A minibinder against a putative HTH-type transcriptional regulator

The target is a putative HTH-type transcriptional regulator from Actinomycetes, represented by this sequence: MRSLTAIASALGTSAQALMAAAEANVPLVEPVSVVRHDTVAVDSPGGSVRSLVRGARAMLPSEYTGAPASFHDYFQHDGEEFVYVVSGRIEVDVDGVLHTVAAGESVYYAGGVRHRWRGLDGEQVRLVVVQQNA

The starting binder has 71 residues: MSRAEELVEELKEIRKELVERVGVSMPGKAARLVYNVDAVDEMISLVKKNADEATDEDLDQIRRAALEYLQ

A model of the two together, with the target as the first chain:
């Protein structure tokens, strides 16, 4: 049976880390993660999304761009969430209460609170969203 | 086709499924799935880079890890 050390030798450090996390059924956590403009942006109903750290961590920061002008259905999850608006404006509906959040401003809501947002400035909207990995 | 090449094609199929799920997922879940897309991309790059040196056990472990991302 190959040990985790032997796998690390065969495949290099990042693959080793990913494999070790999967084998242990524990997310990989390197102490430092730097993302340049080199993670993939993927389209979703809430805008184009890319990761801002590599690997699953206690915080899951993401960048959303191009938020749609219409609200989607509410979504709800256990983890708390922090939204910082880098550019443009959004309207955030937190359990039926609307907040306009503009560049340089932020909104936070606890886990379990239903929420949704819409963009007020189309492709100019850029958000950093940090979700607690709960 | 080699074991490494077969795995790359399997990883691409897993990636495709994850991307499709992002496209229909609400923001919180979409973001979590995108982390998994990034991980699969790293696995593809790694398998291609190390194809000559990876053992069958290395490849099987990568396959199992990637399949966990569909959970």
């Amino acid at each position: 049976m190959r040990s985790l050390t032997a796998i690390a030798s065969a495949l290099g450090t990042s693959a080793q880390a990913l494999m070790a996390a999967a084998e242990a059924n524990v997310p990989l956590v390197e102490p430092v993660s730097v993302v340049r403009h080199d993670t993939v942006a993927v389209d979703s109903p809430g805008g184009s999304v890319r990761s801002l750290v590599r690997g699953a961590r206690a915080m899951l920061p993401s960048e959303y761009t191009g938020a749609p002008a219409s609200f989607h259905d509410y979504f709800q999850h256990d983890g708390e969430e922090f939204v910082y608006v880098v550019s443009g404006r959004i309207e955030v509906d937190v359990d039926g209460v609307l907040h306009t959040v503009a560049a340089g401003e932020s909104v936070y809501y606890a886990g379990g609170v239903r929420h949704r947002w819409r963009g007020l400035d189309g492709e100019q909207v850029r958000l950093v969203v940090v979700q607690q990995n709960a | 086709m080699s074991r490494a090449e077969e795995l790359v094609e399997e990883l691409k199929e897993i990636r495709k499924e994850l991307v499709e799920r992002v496209g229909v997922s609400m923001p919180g879940k979409a973001a979590r799935l995108v982390y998994n897309v990034d991980a699969v991309d790293e696995m593809i790059s790694l398998v291609k880079k190390n194809a000559d040196e990876a053992t069958d056990e290395d490849l099987d472990q990568i396959r199992r890890a990637a399949l966990e991302y569909l959970q």

The site consists largely of target strands, which present V49, S51, L60, P61 and Y64, and adjoining loops, which carry V42, R54, F75 and H77. The binder meets them mainly with its second helix, helped by the end of helix 1 and the intervening loop. All structures and binding effects described here, however plausible, are computed rather than measured. Each step is compared with the parent sequence, the best design up to that point.

The first step is R32F, in helix 2, and where it is made the predicted affinity climbs. The arginine lies against target L60 and hydrogen-bonds to Q131, N133 and the backbone of Q132. Phenylalanine gives up those bonds and settles among target L60, F75, H77 and Q131 as the binder shifts. Burying a ring in this partly aromatic patch appears to be worth more than polar bonds for which water competes. R32F is carried forward.

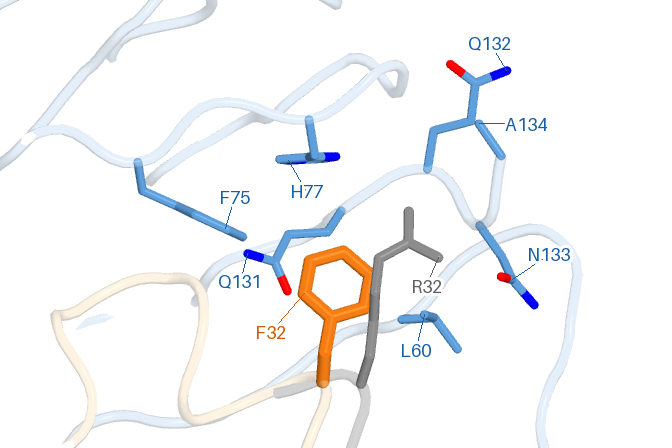
R32F beside target L60, F75, H77 and Q131, with the old side chain in gray, the new one in orange and target residues in blue. Each close-up shows one of several predicted models, with close polar atoms joined by dashes; some don't hold up in repeat predictions, and the text doesn't count them.

The next step combines S25A, A31G and L46F, and the modelled effect is improved binding. Loop position 25 only grazes target P45, before and after. In helix 2, G31 loses the alanine's packing against target Y64 but keeps the backbone hydrogen bond to it. F46 reaches target L4 and L11, whereas leucine only brushed T5. The added nonpolar contact may help, as may a closer approach at the glycine, but no single mutation can be credited. All three enter the parent sequence.

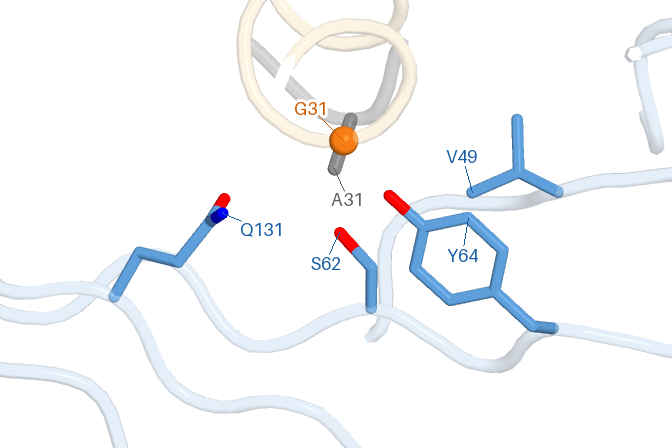
A31G with target V49, S62, Y64 and Q131.

One would expect the variant carrying A30H, Y35A and E68Q to bind far more weakly than the parent sequence. Binder Y35 spreads over target S51, V53, G55, L60 and P61 and hydrogen-bonds to the P61 backbone, while alanine retains only the contact with L60. Binder H30 presses on target V49 and Y64, and position 68 stays clear of the target. Loss of the tyrosine is the likeliest cause, although crowding at position 30 may contribute. The set is discarded.

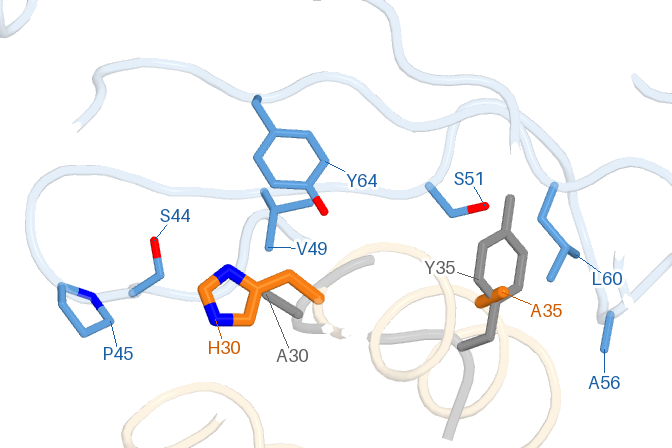
Y35A and A30H with target V49, S51, L60 and Y64.

A25L is predicted to reduce affinity. Leucine, like alanine, scarcely reaches target P45 from the binder's loop, so the larger side chain finds no new partner. The contacts do not explain the loss, and A25 stays.

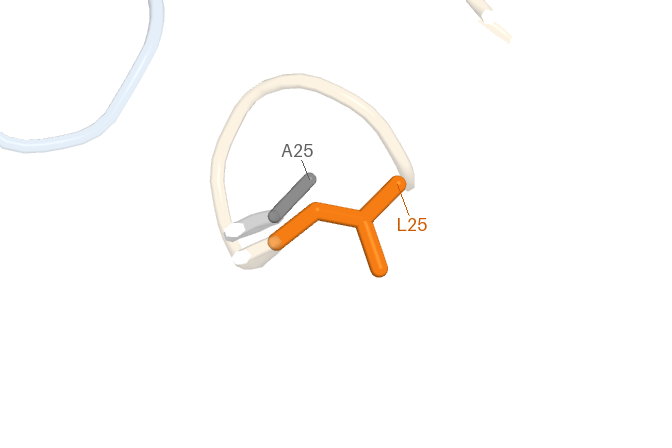
A25L, with no target residue near enough to be drawn.

With V22K, in helix 1, the computed affinity drops. Valine rests on target V42, whereas lysine makes no lasting contact. The binder shifts, its V19 leaves target V42, and the backbone hydrogen bond between binder G23 and target D43 is lost. A compact side chain here seems to hold the end of the helix against the target loop, and valine is retained.

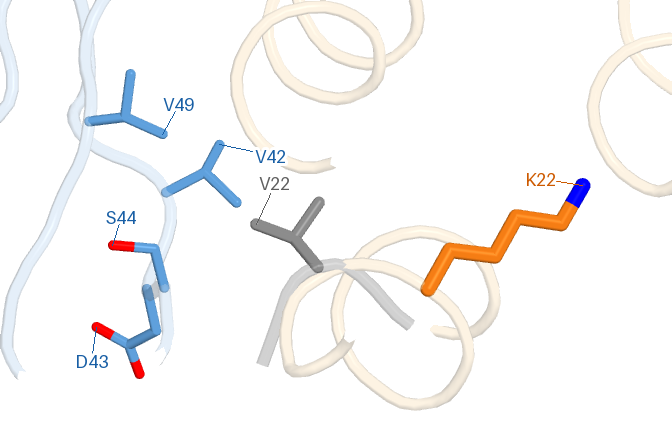
V22K with target V42, D43, S44 and V49.

The joint effect of A30I, F46W and E68H is a large fall in predicted binding. Binder I30 lies against target S44, V49 and Y64, which alanine only skimmed. W46 meets target I7 in place of L4 and L11, and H68 finds no partner. The binder moves, and its G23 again loses the bond to target D43. Extra bulk at position 30 or 46 may be displacing it, but the two cannot be separated, and none of these mutations is kept.

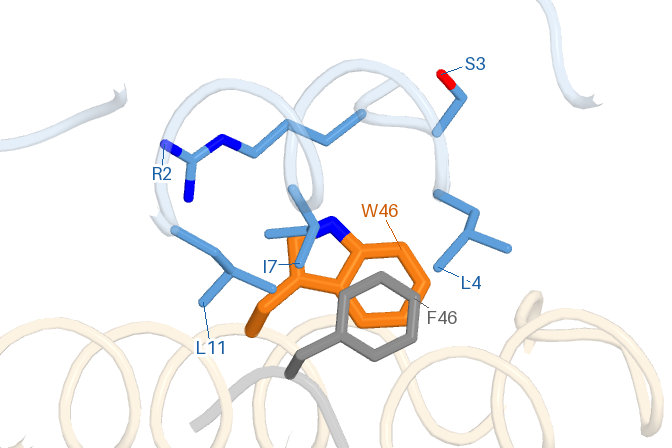
F46W with target L4, I7 and L11.

The Y35H variant is expected to bind about as tightly as the parent sequence. Histidine gives up target V53 and G55 but keeps the packing on S51, L60 and P61 and the bond to the P61 backbone. It also adds hydrogen bonds to target S51 and S62. The smaller ring apparently recovers through polar contacts what it loses in surface. With no clear gain, Y35 remains.

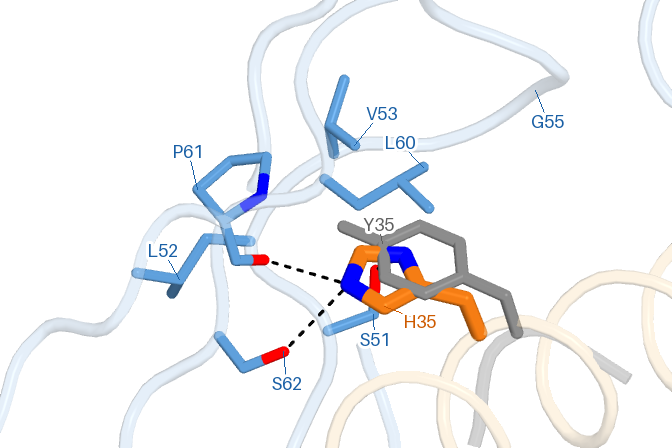
Y35H with target S51, L60, P61 and S62.

E68R, in helix 3, is predicted to leave affinity about where it was. Glutamate has no stable contact, while arginine reaches target E23 and forms a salt bridge. An ion pair away from the main site may barely repay the cost of shedding water and ordering a long side chain. The mutation is not adopted.

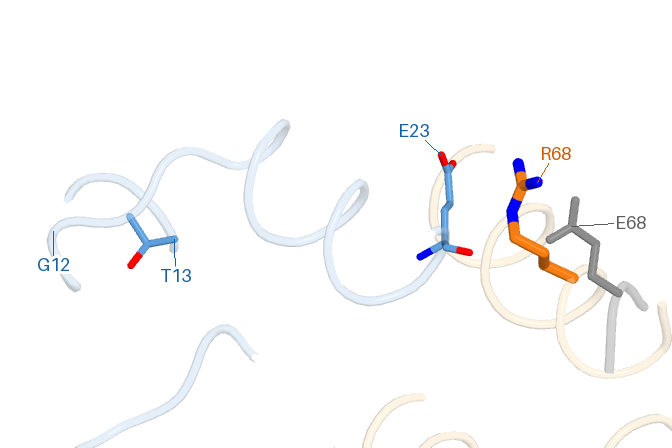
E68R with target G12, T13 and E23.

Where M26N is made, in the loop before helix 2, the modelled affinity rises. Methionine lies across target H72, D73 and F75. Asparagine keeps the contact with F75 and hydrogen-bonds to the backbone of D73. As the binder adjusts, its G31 gains a backbone bond to target S62 and its P27 leaves target W117. A short, directional link probably suits this target loop better than a flexible nonpolar chain. M26N joins the parent sequence.

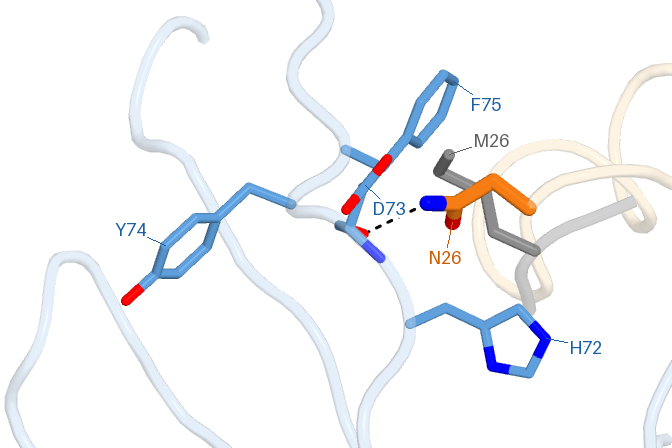
M26N with target H72, D73, Y74 and F75.

The computed effect of A39M, in helix 2, is weaker binding. Alanine has no persistent partner, and methionine reaches target G55, but the interface rearranges around it. Binder Y35 loses its packing on target S51 and trades a bond to the L52 backbone for one to G55, while binder G31 loses its bond to target S62. The new contact seems to come at the expense of better ones, so A39 stays.

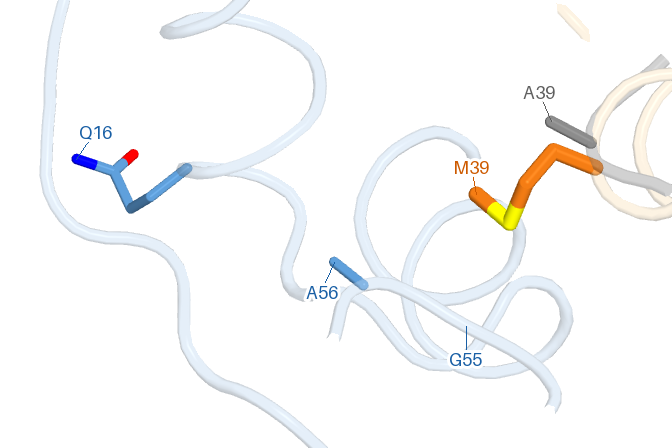
A39M with target Q16, G55 and A56.

One would expect R3K to bind much as the parent sequence does. Neither side chain engages the target from this position early in helix 1, and the positive charge is conserved. R3 is kept.

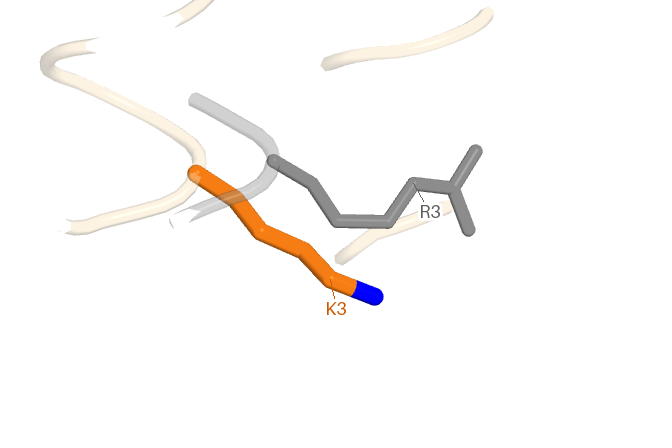
R3K, with no target residue close enough to show.

Q61K, in helix 3, is predicted to preserve affinity. The binder's placement changes, but neither glutamine nor lysine holds a contact with the target, so the added charge seems to have nothing to act on. The parent sequence is unchanged.

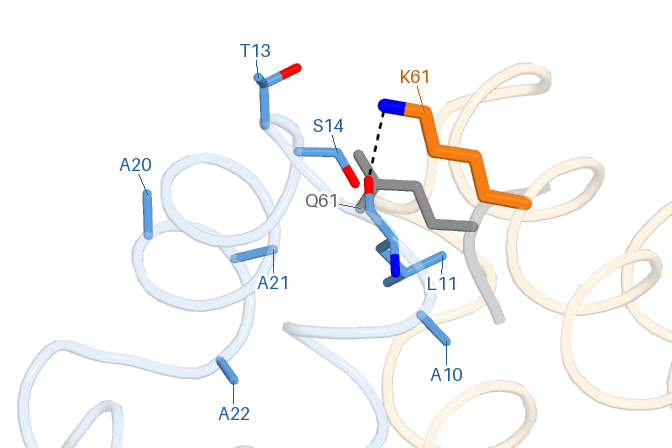
Q61K with target A10, L11, T13 and S14.

With E42M, in helix 2, the predicted affinity roughly holds. Glutamate forms a salt bridge with target R54, and methionine instead lies against the same arginine. Nonpolar contact can apparently stand in for the ion pair without improving on it. Binder E42 remains.

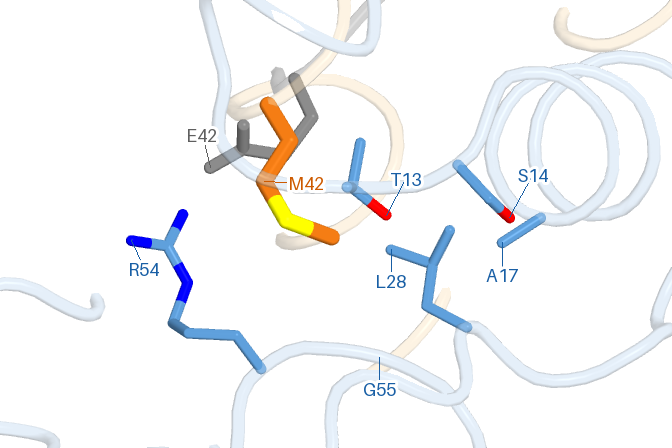
E42M with target R54 and G55.

Q71N leaves modelled binding comparable to that of the parent sequence. The mutation shortens an amide side chain at the binder's C terminus, where neither residue has a steady partner on the target. It is not carried forward.

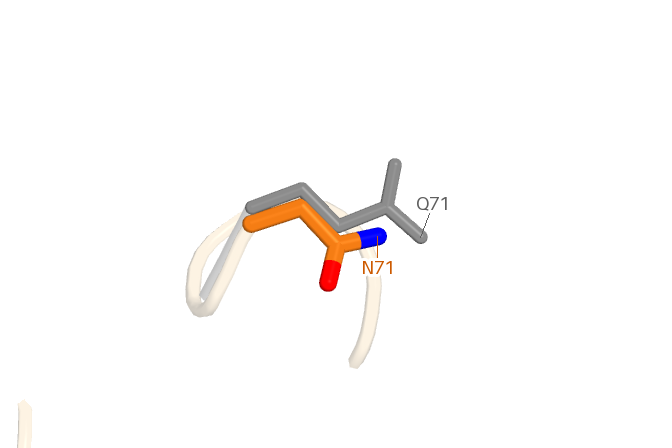
Q71N, with no target residue within drawing range.

The V22T variant is expected to bind about as well as the parent sequence. Threonine has nearly the shape of valine and keeps the contact with target V42. Set beside the lysine result, this suggests that a small branched side chain matters more here than strictly nonpolar character. V22 stays.

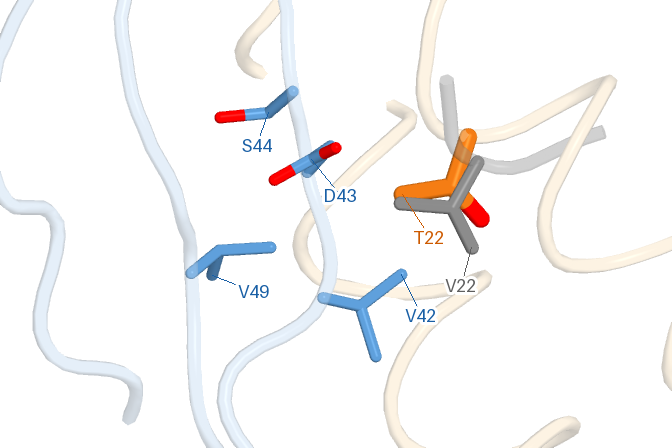
V22T with target V42, D43, S44 and V49.

Y35E, E42R and E53T together are predicted to reduce affinity greatly. Binder E35 abandons the tyrosine's whole network and touches only target R54. Binder R42 places a positive charge near that same arginine, where there had been a salt bridge, and T53 loses the salt bridge to target R2. Each change could do harm, and their shares are unknown. The set is rejected.

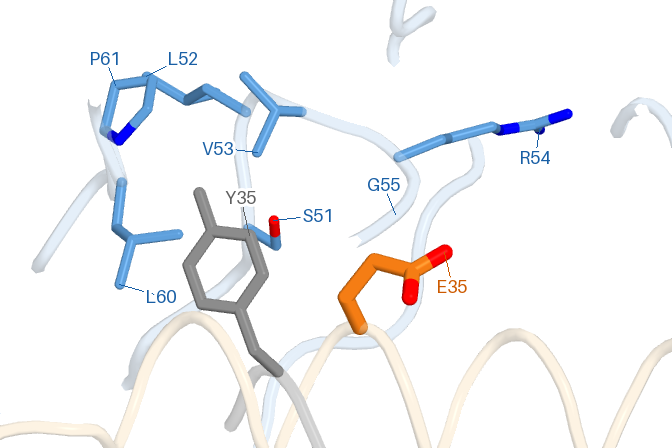
Y35E with target S51, V53, R54, L60 and P61.

The best design overall carries S25A, M26N, A31G, R32F and L46F. Its interface is modelled with confidence, and it is predicted to bind far better than the starting binder.

Its sequence is: MSRAEELVEELKEIRKELVERVGVANPGKAGFLVYNVDAVDEMISFVKKNADEATDEDLDQIRRAALEYLQ

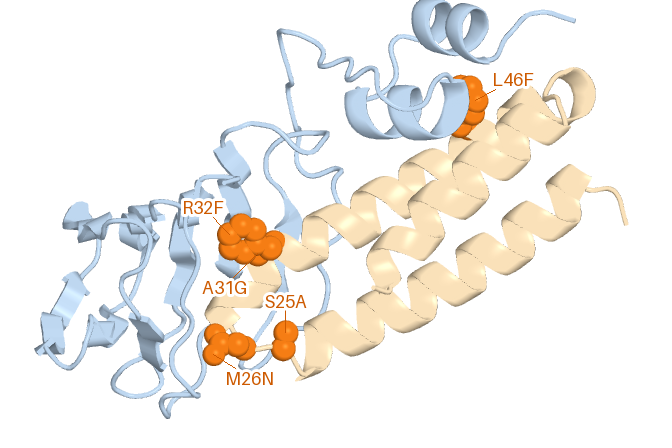
The final complex, with the target in pale blue, the binder in pale orange and the side chains that differ from the start as orange spheres.

Against this target, the predictions favor a helix lying close along the strands and anchored by rings. Binder position 32 does better with phenylalanine than arginine among target L60, F75, H77 and Q131. Position 35 suits a ring that can also hydrogen-bond, tyrosine or histidine, over target S51, L60 and P61. Around them, binder V34 covers target V42 and V49, and the backbones of binder P27, G28 and G31 bond directly to the target. Glycine at 31 and phenylalanine at 46 are favored as part of a set with alanine at 25.

On the flanks, the predictions favor asparagine at binder position 26, bonded to the backbone of target D73, and valine or threonine at 22, against target V42. Either glutamate or methionine serves opposite target R54, and the single mutations tried in helix 3 and near the chain ends bring no clear gain. The predictions disfavor lysine at binder position 22, leucine at 25 and methionine at 39. Less certainly, because the evidence comes from combined mutations, they also disfavor removing the ring at 35, adding bulk at 30, enlarging 46 to tryptophan and placing a positive charge beside target R54.